The target is a hemerythrin family protein.

Target sequence: MWTDDLTVGIWEIDTQHRALFAQLEKLLDACMVGRELEEVMEMIVFLDGYVDTHFEAEERLQREGGYPEYEKHRAEHLIFRTNLERLKAELVESGATRDLVLRVNQVLIDWLKTHIRNVDAAMSEFLLKKSGQLADMRQ

Starting binder sequence: QLEHLSFKDAIALLILNFVDEIRLIAEVVVRRDGPDSPESKEQVKKADRLIKKAIKLAGRVLESQ

This is the structural model for those sequences.
């Protein structure tokens, strides 16, 4: 039932957002013991796995819900993956430098602000459909 | 101006910008579920704790120059 699929999808998105909280906490903990260099490298690895899992879950929710800007969001995901591959190449070539951290700032933060805002819109549409379906079932 | 930043300054900026994302995530959950839901309360509490820790640590990083 698509209502069950929506609930699973919301849980997946919330779980992935909790992973972002955990990643910030890891960065803060690393800074306290002087391991921030290693944590920046681990953050790039985390983002690589995050992109595969989170984008797939989000795209599934948007496509199945008929989200009108699905193709635009899919294109944004491809742009972010391209930027992430460039960050990974820079890490291999030069290591975790000041310039790499600044580029992570520019790419990651700007994208996350836009992406989280767009995910909220998609989730609102799914929640409205879910609420209407639940009301119909109870009548 | 950015060309004068140290590695630690860049880390502090990353931390502060990440704070904005954490706040946005918590706001999304509150708007979706209402402020009194268990998920909203958990997200706001976790976000507040991390934001306070992050601001304090970023301040120390910037001062250590």
């Amino acid at each position: 039932m698509w209502t069950d699929d929506l609930t699973v999808g919301i849980w997946e998105i919330d779980t992935q957002h909790r992973a972002l909280f955990a990643q910030l906490e890891k960065l803060l903990d690393a800074c306290m013991v002087g391991r921030e260099l290693e944590e920046v490298m681990e953050m790039i690895v985390f983002l690589d796995g995050y992109v595969d899992t989170h984008f797939e879950a989000e795209e599934r929710l948007q496509r199945e819900g008929g989200y009108p800007e699905y193709e635009k969001h899919r294109a944004e995901h491809l742009i972010f993956r391209t930027n992430l591959e460039r960050l990974k190449a820079e890490l291999v070539e030069s290591g975790a430098t000041r310039d790499l951290v600044l580029r992570v700032n520019q790419v990651l933060i700007d994208w996350l602000k836009t992406h989280i805002r767009n995910v909220d819109a998609a989730m609102s549409e799914f929640l409205l459909k879910k609420s209407g379906q639940l009301a119909d079932m109870r009548q | 101006q950015l060309e004068h930043l140290s590695f630690k300054d860049a880390i502090a900026l990353l931390i502060l910008n990440f704070v904005d994302e954490i706040r946005l995530i918590a706001e999304v959950v509150v708007r979706r579920d209402g402020p009194d839901s268990p998920e909203s309360k958990e997200q706001v509490k976790k976000a507040d704790r991390l934001i306070k820790k992050a601001i304090k640590l970023a301040g120390r990083v910037l001062e250590s120059q």

All structures and outcomes described here are computed predictions, plausible but not verified by measurement.

## Step 1: I22M

I22M is predicted to be neutral relative to the template, meaning the best design so far, here the starting binder. Ile22, in the binder's first helix, rests against the target's Phe21 and Leu24. Methionine keeps only the Phe21 contact, while the binder's Lys53 gains a salt bridge to target Glu25. A flexible hydrophobic side chain seems an adequate substitute, but only improvements are carried forward, so the template stays.

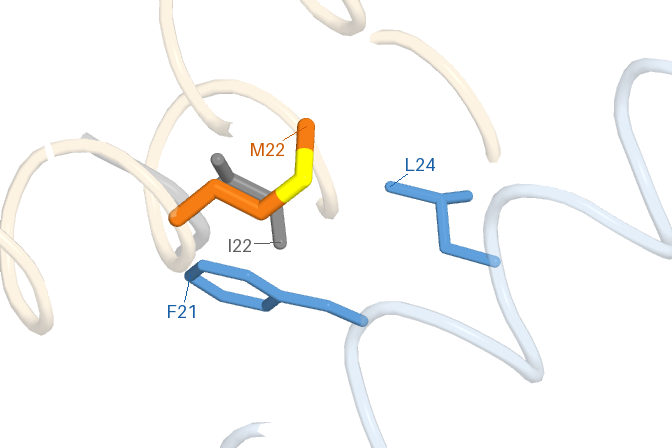
I22M beside target Phe21 and Leu24, with the old side chain in gray, the new one in orange and target residues in blue. Here and below, any dashes link polar atoms that lie close in one sampled model; the text counts only contacts that most of the models share.

## Step 2: L2R, L14I, V28I

Together, L2R, L14I and V28I are computed to make little difference. In the binder's opening loop, Arg2 loses leucine's faint contact with target Arg98 and Leu102. In the first helix, Ile14 stays against target Asn105 but trades Leu27 and Met43 for Ile109, while Ile28 reaches target Val119 and Asp120. Gains and losses may be cancelling out.

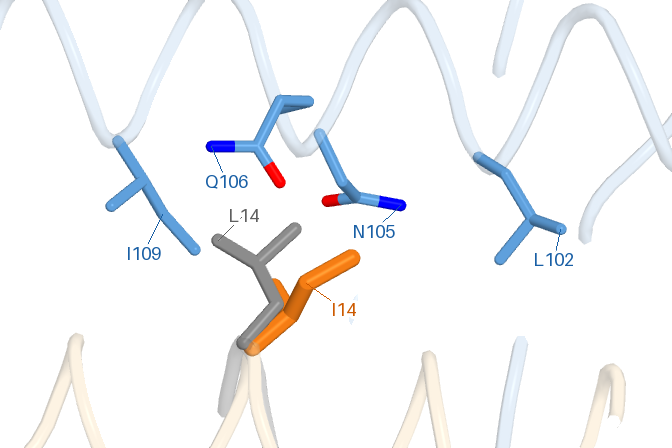
L14I near target Asn105 and Ile109, with the old binder laid onto the new pose.

## Step 3: I25D

I25D is predicted to be severely damaging. Ile25, in the binder's first helix, lies against the rings of target His17 and Phe21, and the variant cannot be placed reliably on the target. A likely reason is that aspartate removes hydrophobic surface and puts a charge where it would have to shed its surrounding water.

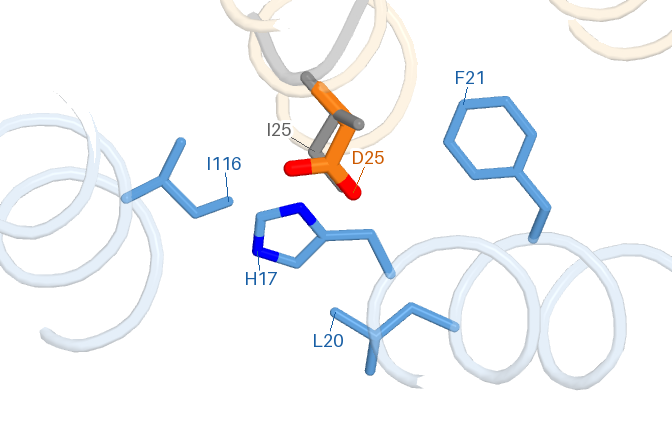
I25D laid onto the template's pose, among target His17, Leu20, Phe21 and Ile116.

## Step 4: A10I

A10I is predicted to be tolerated, without benefit. The binder's Ala10 touches target Val101 and Leu102, and its backbone hydrogen-bonds to Asn105. Isoleucine keeps Leu102 and reaches Arg98, but gives up Val101 and the hydrogen bond. Other contacts along the first helix shift too, suggesting that the extra bulk is absorbed by rearrangement.

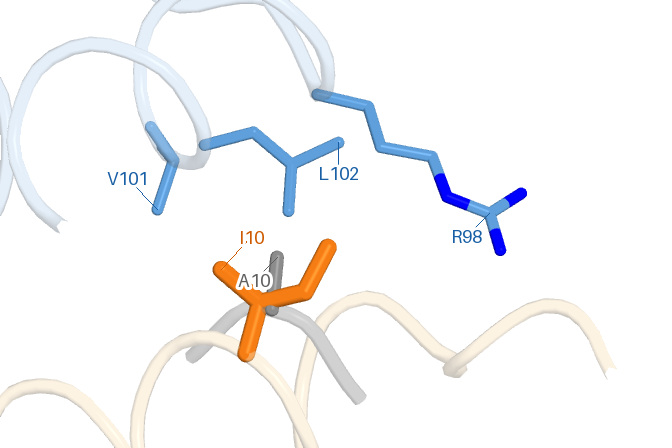
A10I next to target Arg98, Val101 and Leu102.

## Step 5: N17Y

The N17Y variant is expected to be a weaker binder. Asn17, midway along the binder's first helix, hydrogen-bonds to target Asn105 and leans on Ile109. Tyrosine yields no trustworthy arrangement of the complex, perhaps because its large, rigid ring does not fit the space.

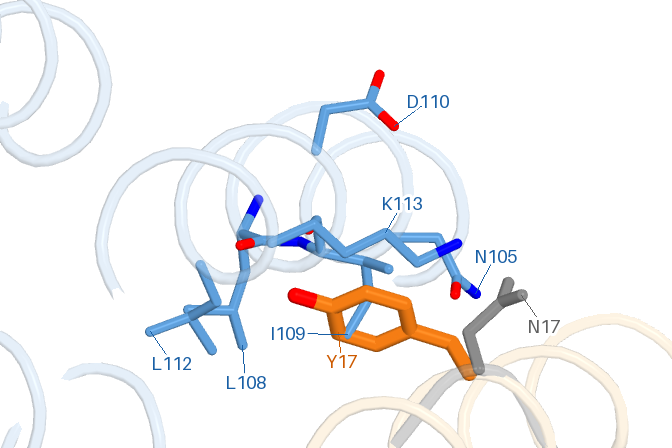
N17Y superimposed on the template's pose, near target Asn105, Ile109 and Lys113.

## Step 6: F7W

F7W is computed to be neither favorable nor unfavorable. Near the start of the first helix, the binder's Phe7 nestles among target Glu36, Leu37, Thr97, Arg98 and Val101. Tryptophan holds on to only Leu37 and Arg98. The contacts do not explain why this costs so little.

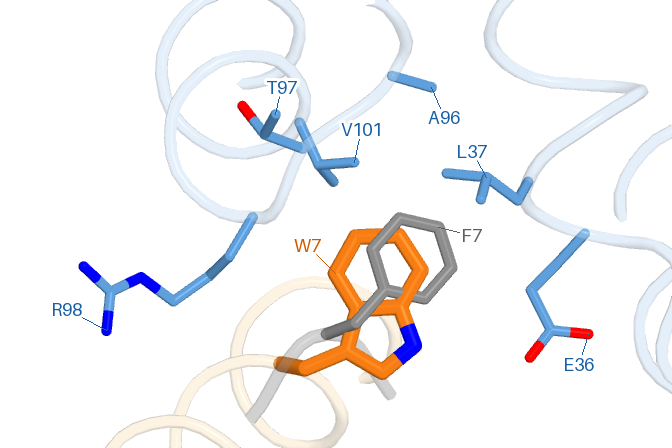
F7W surrounded by target Glu36, Leu37, Thr97, Arg98 and Val101.

## Step 7: R31Y

With R31Y, the design is expected to bind about as well as the template. Arg31, late in the binder's first helix, forms a salt bridge with target Asp120, whereas tyrosine finds no lasting partner. The bridge appears dispensable, as is common for charge pairs that must compete with water.

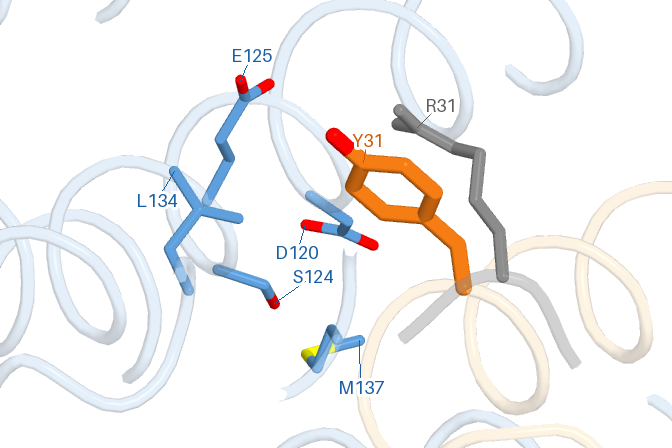
R31Y with target Asp120, Ser124 and Glu125.

## Step 8: L14V, R31Y, E39K

The combination of L14V, R31Y and E39K is computed to be highly unfavorable. In the template, binder Leu14 meets target Leu27, Met43 and Asn105, and binder Glu39, in the second helix, pairs with target Arg18 while lying near Asp14. The variant has no dependable placement. Since R31Y alone is tolerated, suspicion falls on valine's shorter reach or on lysine repelling Arg18, but this step cannot separate them.

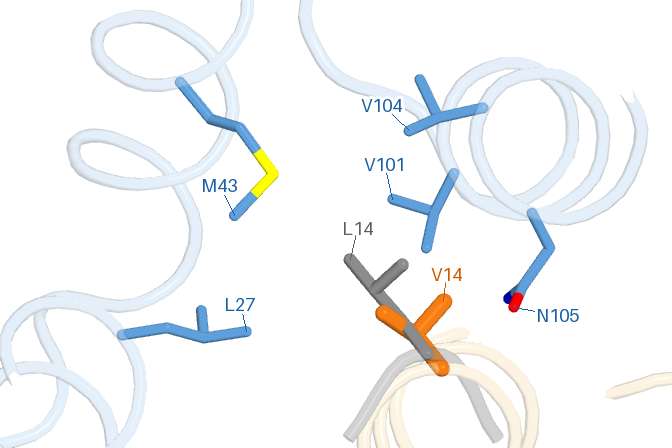
L14V laid onto the template's pose, near target Leu27, Met43, Val101 and Asn105.

## Step 9: L24E, I25D, R31K

A design carrying L24E, I25D and R31K is expected to be a far weaker binder. In the template, binder Leu24 touches target Ile116, Ile25 covers target His17 and Phe21, and Arg31 pairs with target Asp120. No convincing complex emerges for the variant. I25D does comparable harm by itself, so the result says little about the other two mutations.

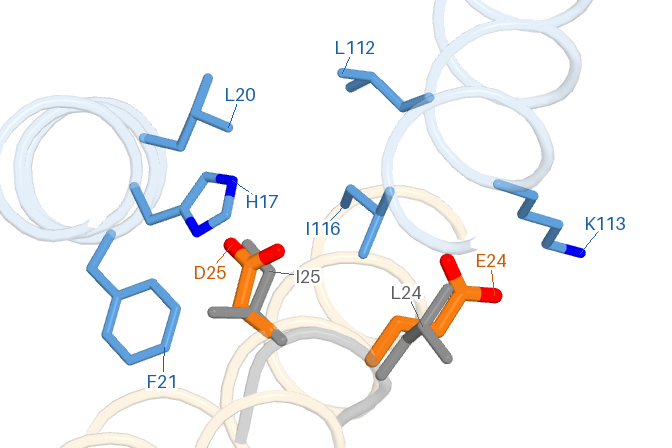
I25D and L24E on the template's pose, with target His17, Phe21, Lys113 and Ile116.

## Step 10: I11N, L24Q, E39D

I11N, L24Q and E39D are jointly predicted to be very damaging. The binder's Ile11 normally sits against target Glu36 and Val101, and its Leu24 against target Ile116. Both become polar, while the acid facing target Arg18 gets shorter. Lost hydrophobic contact is a plausible cause, but the variant's position is uncertain and no single mutation can be blamed.

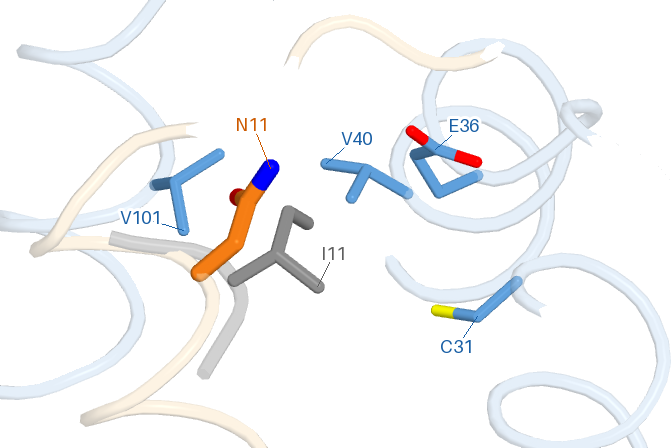
I11N overlaid on the template's pose, beside target Cys31, Glu36, Val40 and Val101.

## Step 11: L50E

L50E is computed to be strongly unfavorable. Leu50, in the binder's second helix, lies across target Phe21 and Glu25. With glutamate, the binder finds no well-defined position. The new charge probably makes a poor cover for the aromatic ring and may also repel Glu25.

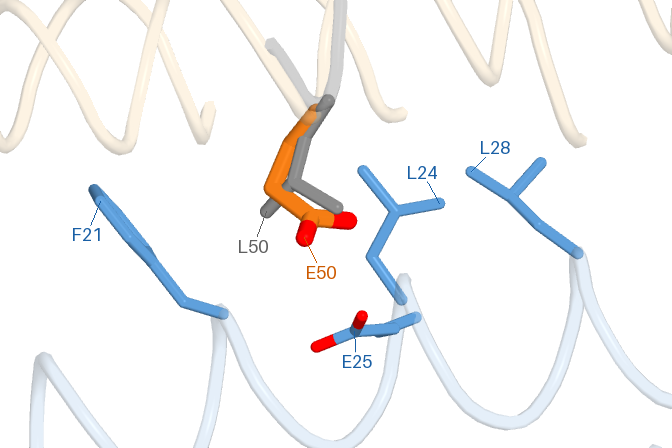
L50E placed on the template's pose, facing target Phe21, Leu24, Glu25 and Leu28.

## Step 12: L50V

L50V is expected to give a weaker binder, though the loss is smaller than with glutamate. Again the complex cannot be modelled with confidence. Valine is hydrophobic, but it is shorter than leucine and less suited to a helix, so the position seems to need enough reach toward target Phe21 as well as a nonpolar surface.

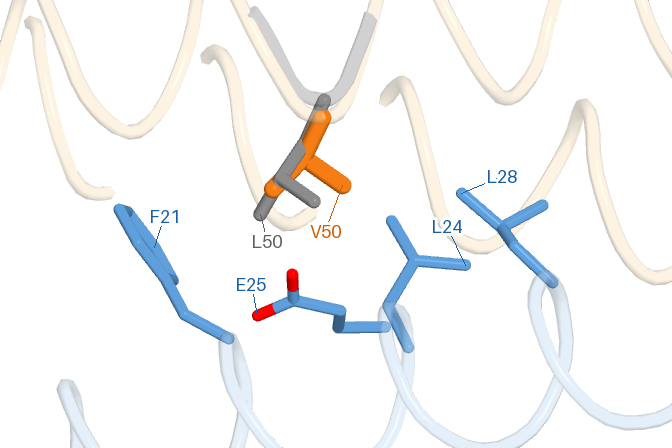
L50V placed on the template's pose, facing target Phe21, Leu24, Glu25 and Leu28.

## Step 13: I22F

I22F is predicted to be damaging. The binder's Ile22 fits against target Phe21 and Leu24, and phenylalanine leaves the docking unresolved. Because methionine is tolerated here, shape is the likely problem: a flexible chain can adapt where a broad ring cannot.

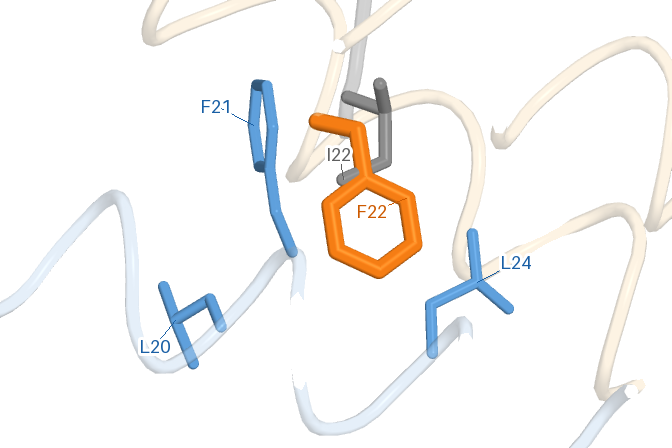
I22F laid onto the template's pose, by target Leu20, Phe21 and Leu24.

## Step 14: L2A

L2A is computed to be neutral. In the binder's opening loop, leucine and alanine alike only graze target Arg98 and Leu102. This side chain seems to contribute little, which agrees with the unchanged outcome when arginine occupies the position in step 2.

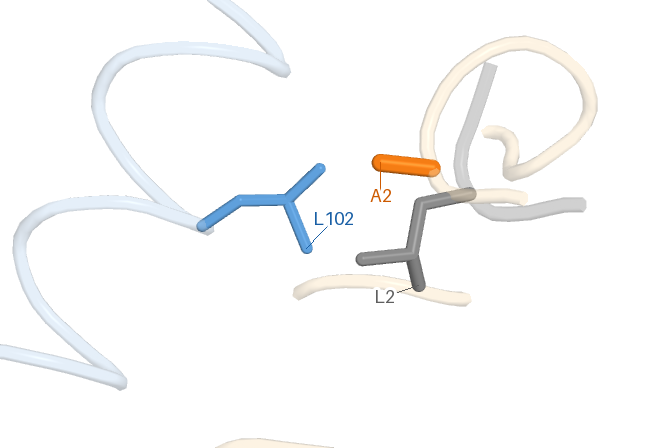
L2A near target Leu102.

## Step 15: N17Q

N17Q is predicted to be tolerated, with no gain. Glutamine keeps the contact with target Ile109 but loses the hydrogen bond to Asn105. That bond therefore appears nonessential, which makes bulk the more likely explanation for tyrosine's effect in step 5.

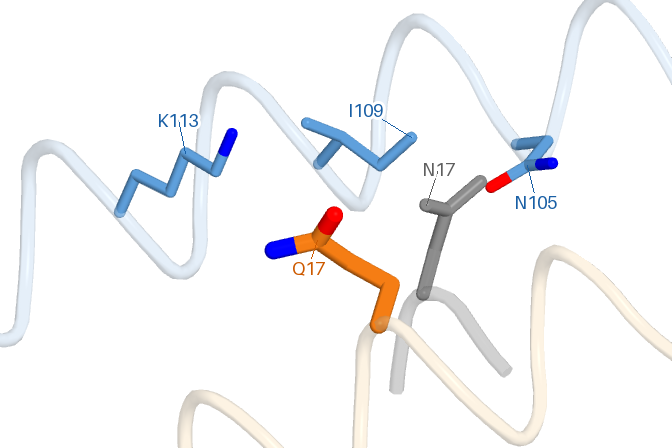
N17Q with target Asn105, Ile109 and Lys113.

## Step 16: E21L

E21L is expected to make a much stronger binder. Glu21, in the binder's first helix, holds a charged side chain against the nonpolar target Leu112. Leucine keeps that contact and adds Ile109 and Lys113, whose long side chain offers a hydrocarbon surface. Nearby, binder Asn17 gains hydrogen bonds to target Asp110 and Lys113, although the backbone of binder Ala10 loses its bond to Asn105.

The gain probably comes from filling a hydrophobic patch without the cost of burying a charge. This variant becomes the template.

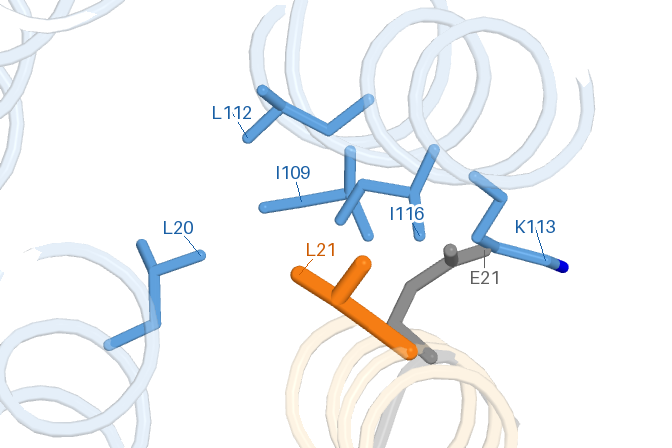
E21L among target Leu20, Ile109, Leu112, Lys113 and Ile116.

## Step 17: I11V, L14Q, F18I

On the new template, I11V, L14Q and F18I are computed to be very unfavorable. Binder Val11 exchanges target Val101 for Cys31. Binder Leu14 had touched target Leu27, Val101, Asn105 and Ile109, of which glutamine retains only Asn105. Binder Ile18 keeps target Leu24 and adds Leu27, but loses phenylalanine's reach to Gln23, Met43 and Ile109. The hydrophobic center of the interface appears thinned, though each mutation's share is unknown, and none is kept.

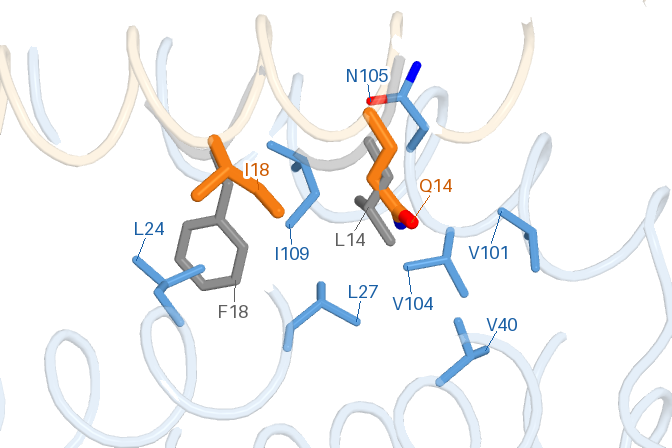
L14Q and F18I with target Leu24, Leu27, Val101, Asn105 and Ile109.

## Step 18: L57V

L57V is predicted to be advantageous. In the current template, Leu57 of the binder's second helix touches only target Leu28, while valine also meets Cys31 and Met32. Further along, binder Arg60 and Val61 now reach target Met32 and Cys31 respectively, and binder Lys53 forms a salt bridge with target Glu25. The smaller side chain may let this end of the helix settle closer. L57V joins E21L in the template.

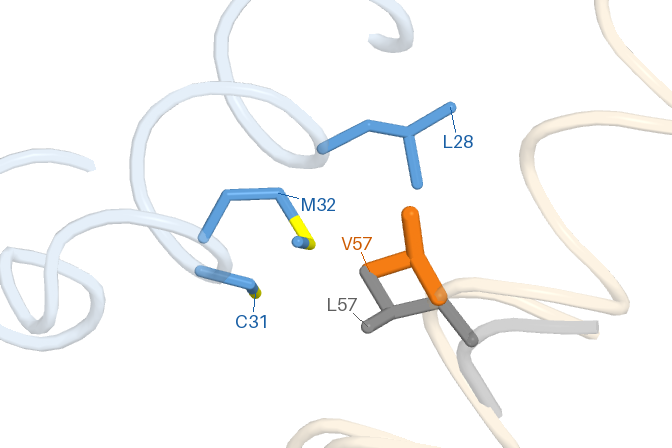
L57V against target Leu28, Cys31 and Met32.

## Step 19: V19A, L24E, K46D

V19A, L24E and K46D are together computed to be favorable. Binder position 19 only brushes target Leu24, before and after. At binder position 24, leucine's contacts with target Lys113, Ile116 and Arg117 give way to a salt bridge between glutamate and Arg117. Binder Asp46 stays against target Phe21 and removes a positive charge from beside target Arg18. Better charge matching is a reasonable explanation, though no mutation is tested alone. All three are carried forward.

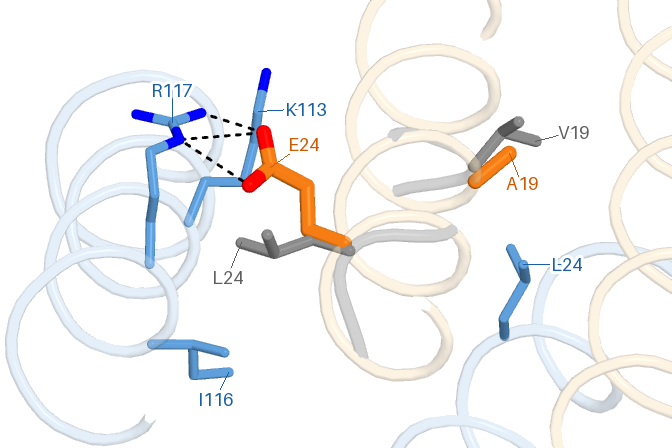
L24E and V19A with target Leu24, Lys113, Ile116 and Arg117.

## The resulting design

The best design overall combines V19A, E21L, L24E, K46D and L57V. It is expected to be a much stronger binder than the starting sequence, and its interface is modelled with confidence.

Final binder sequence: QLEHLSFKDAIALLILNFADLIREIAEVVVRRDGPDSPESKEQVKDADRLIKKAIKVAGRVLESQ

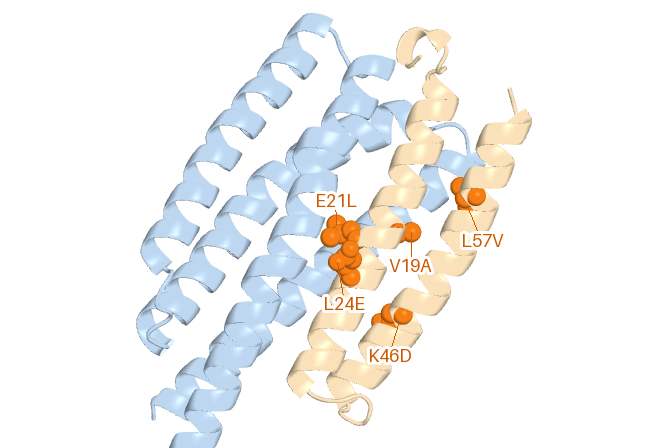
The whole final complex, with the target in pale blue, the binder in pale orange and side chains that differ from the start as orange spheres.

## What this target wants from a binder

The predictions favor a continuous hydrophobic face on the binder's first helix. Leucine at position 21, against target Ile109, Leu112 and Lys113, brings the largest gain. Position 25 suits a nonpolar residue such as isoleucine, and position 22 accepts isoleucine or methionine. The binder's Ile11, Leu14 and Phe18 appear important as a group, while position 7 takes either phenylalanine or tryptophan. Within this face, position 17 suits an amide, asparagine or glutamine.

On the binder's second helix, the predictions favor leucine at position 50, over target Phe21, and the smaller valine at 57, beside target Leu28, Cys31 and Met32. Around the hydrophobic center, they lean toward acidic residues at binder positions 24 and 46, near target Arg117 and Arg18, although that evidence comes from one combined step. The side chain at binder position 2 and the salt bridge from position 31 seem to matter little.

The changes to avoid, on these predictions, are acidic residues at binder positions 21, 25 and 50, aromatic rings at 17 and 22, a shorter side chain at 50, and making several of the central hydrophobic residues smaller or more polar at once.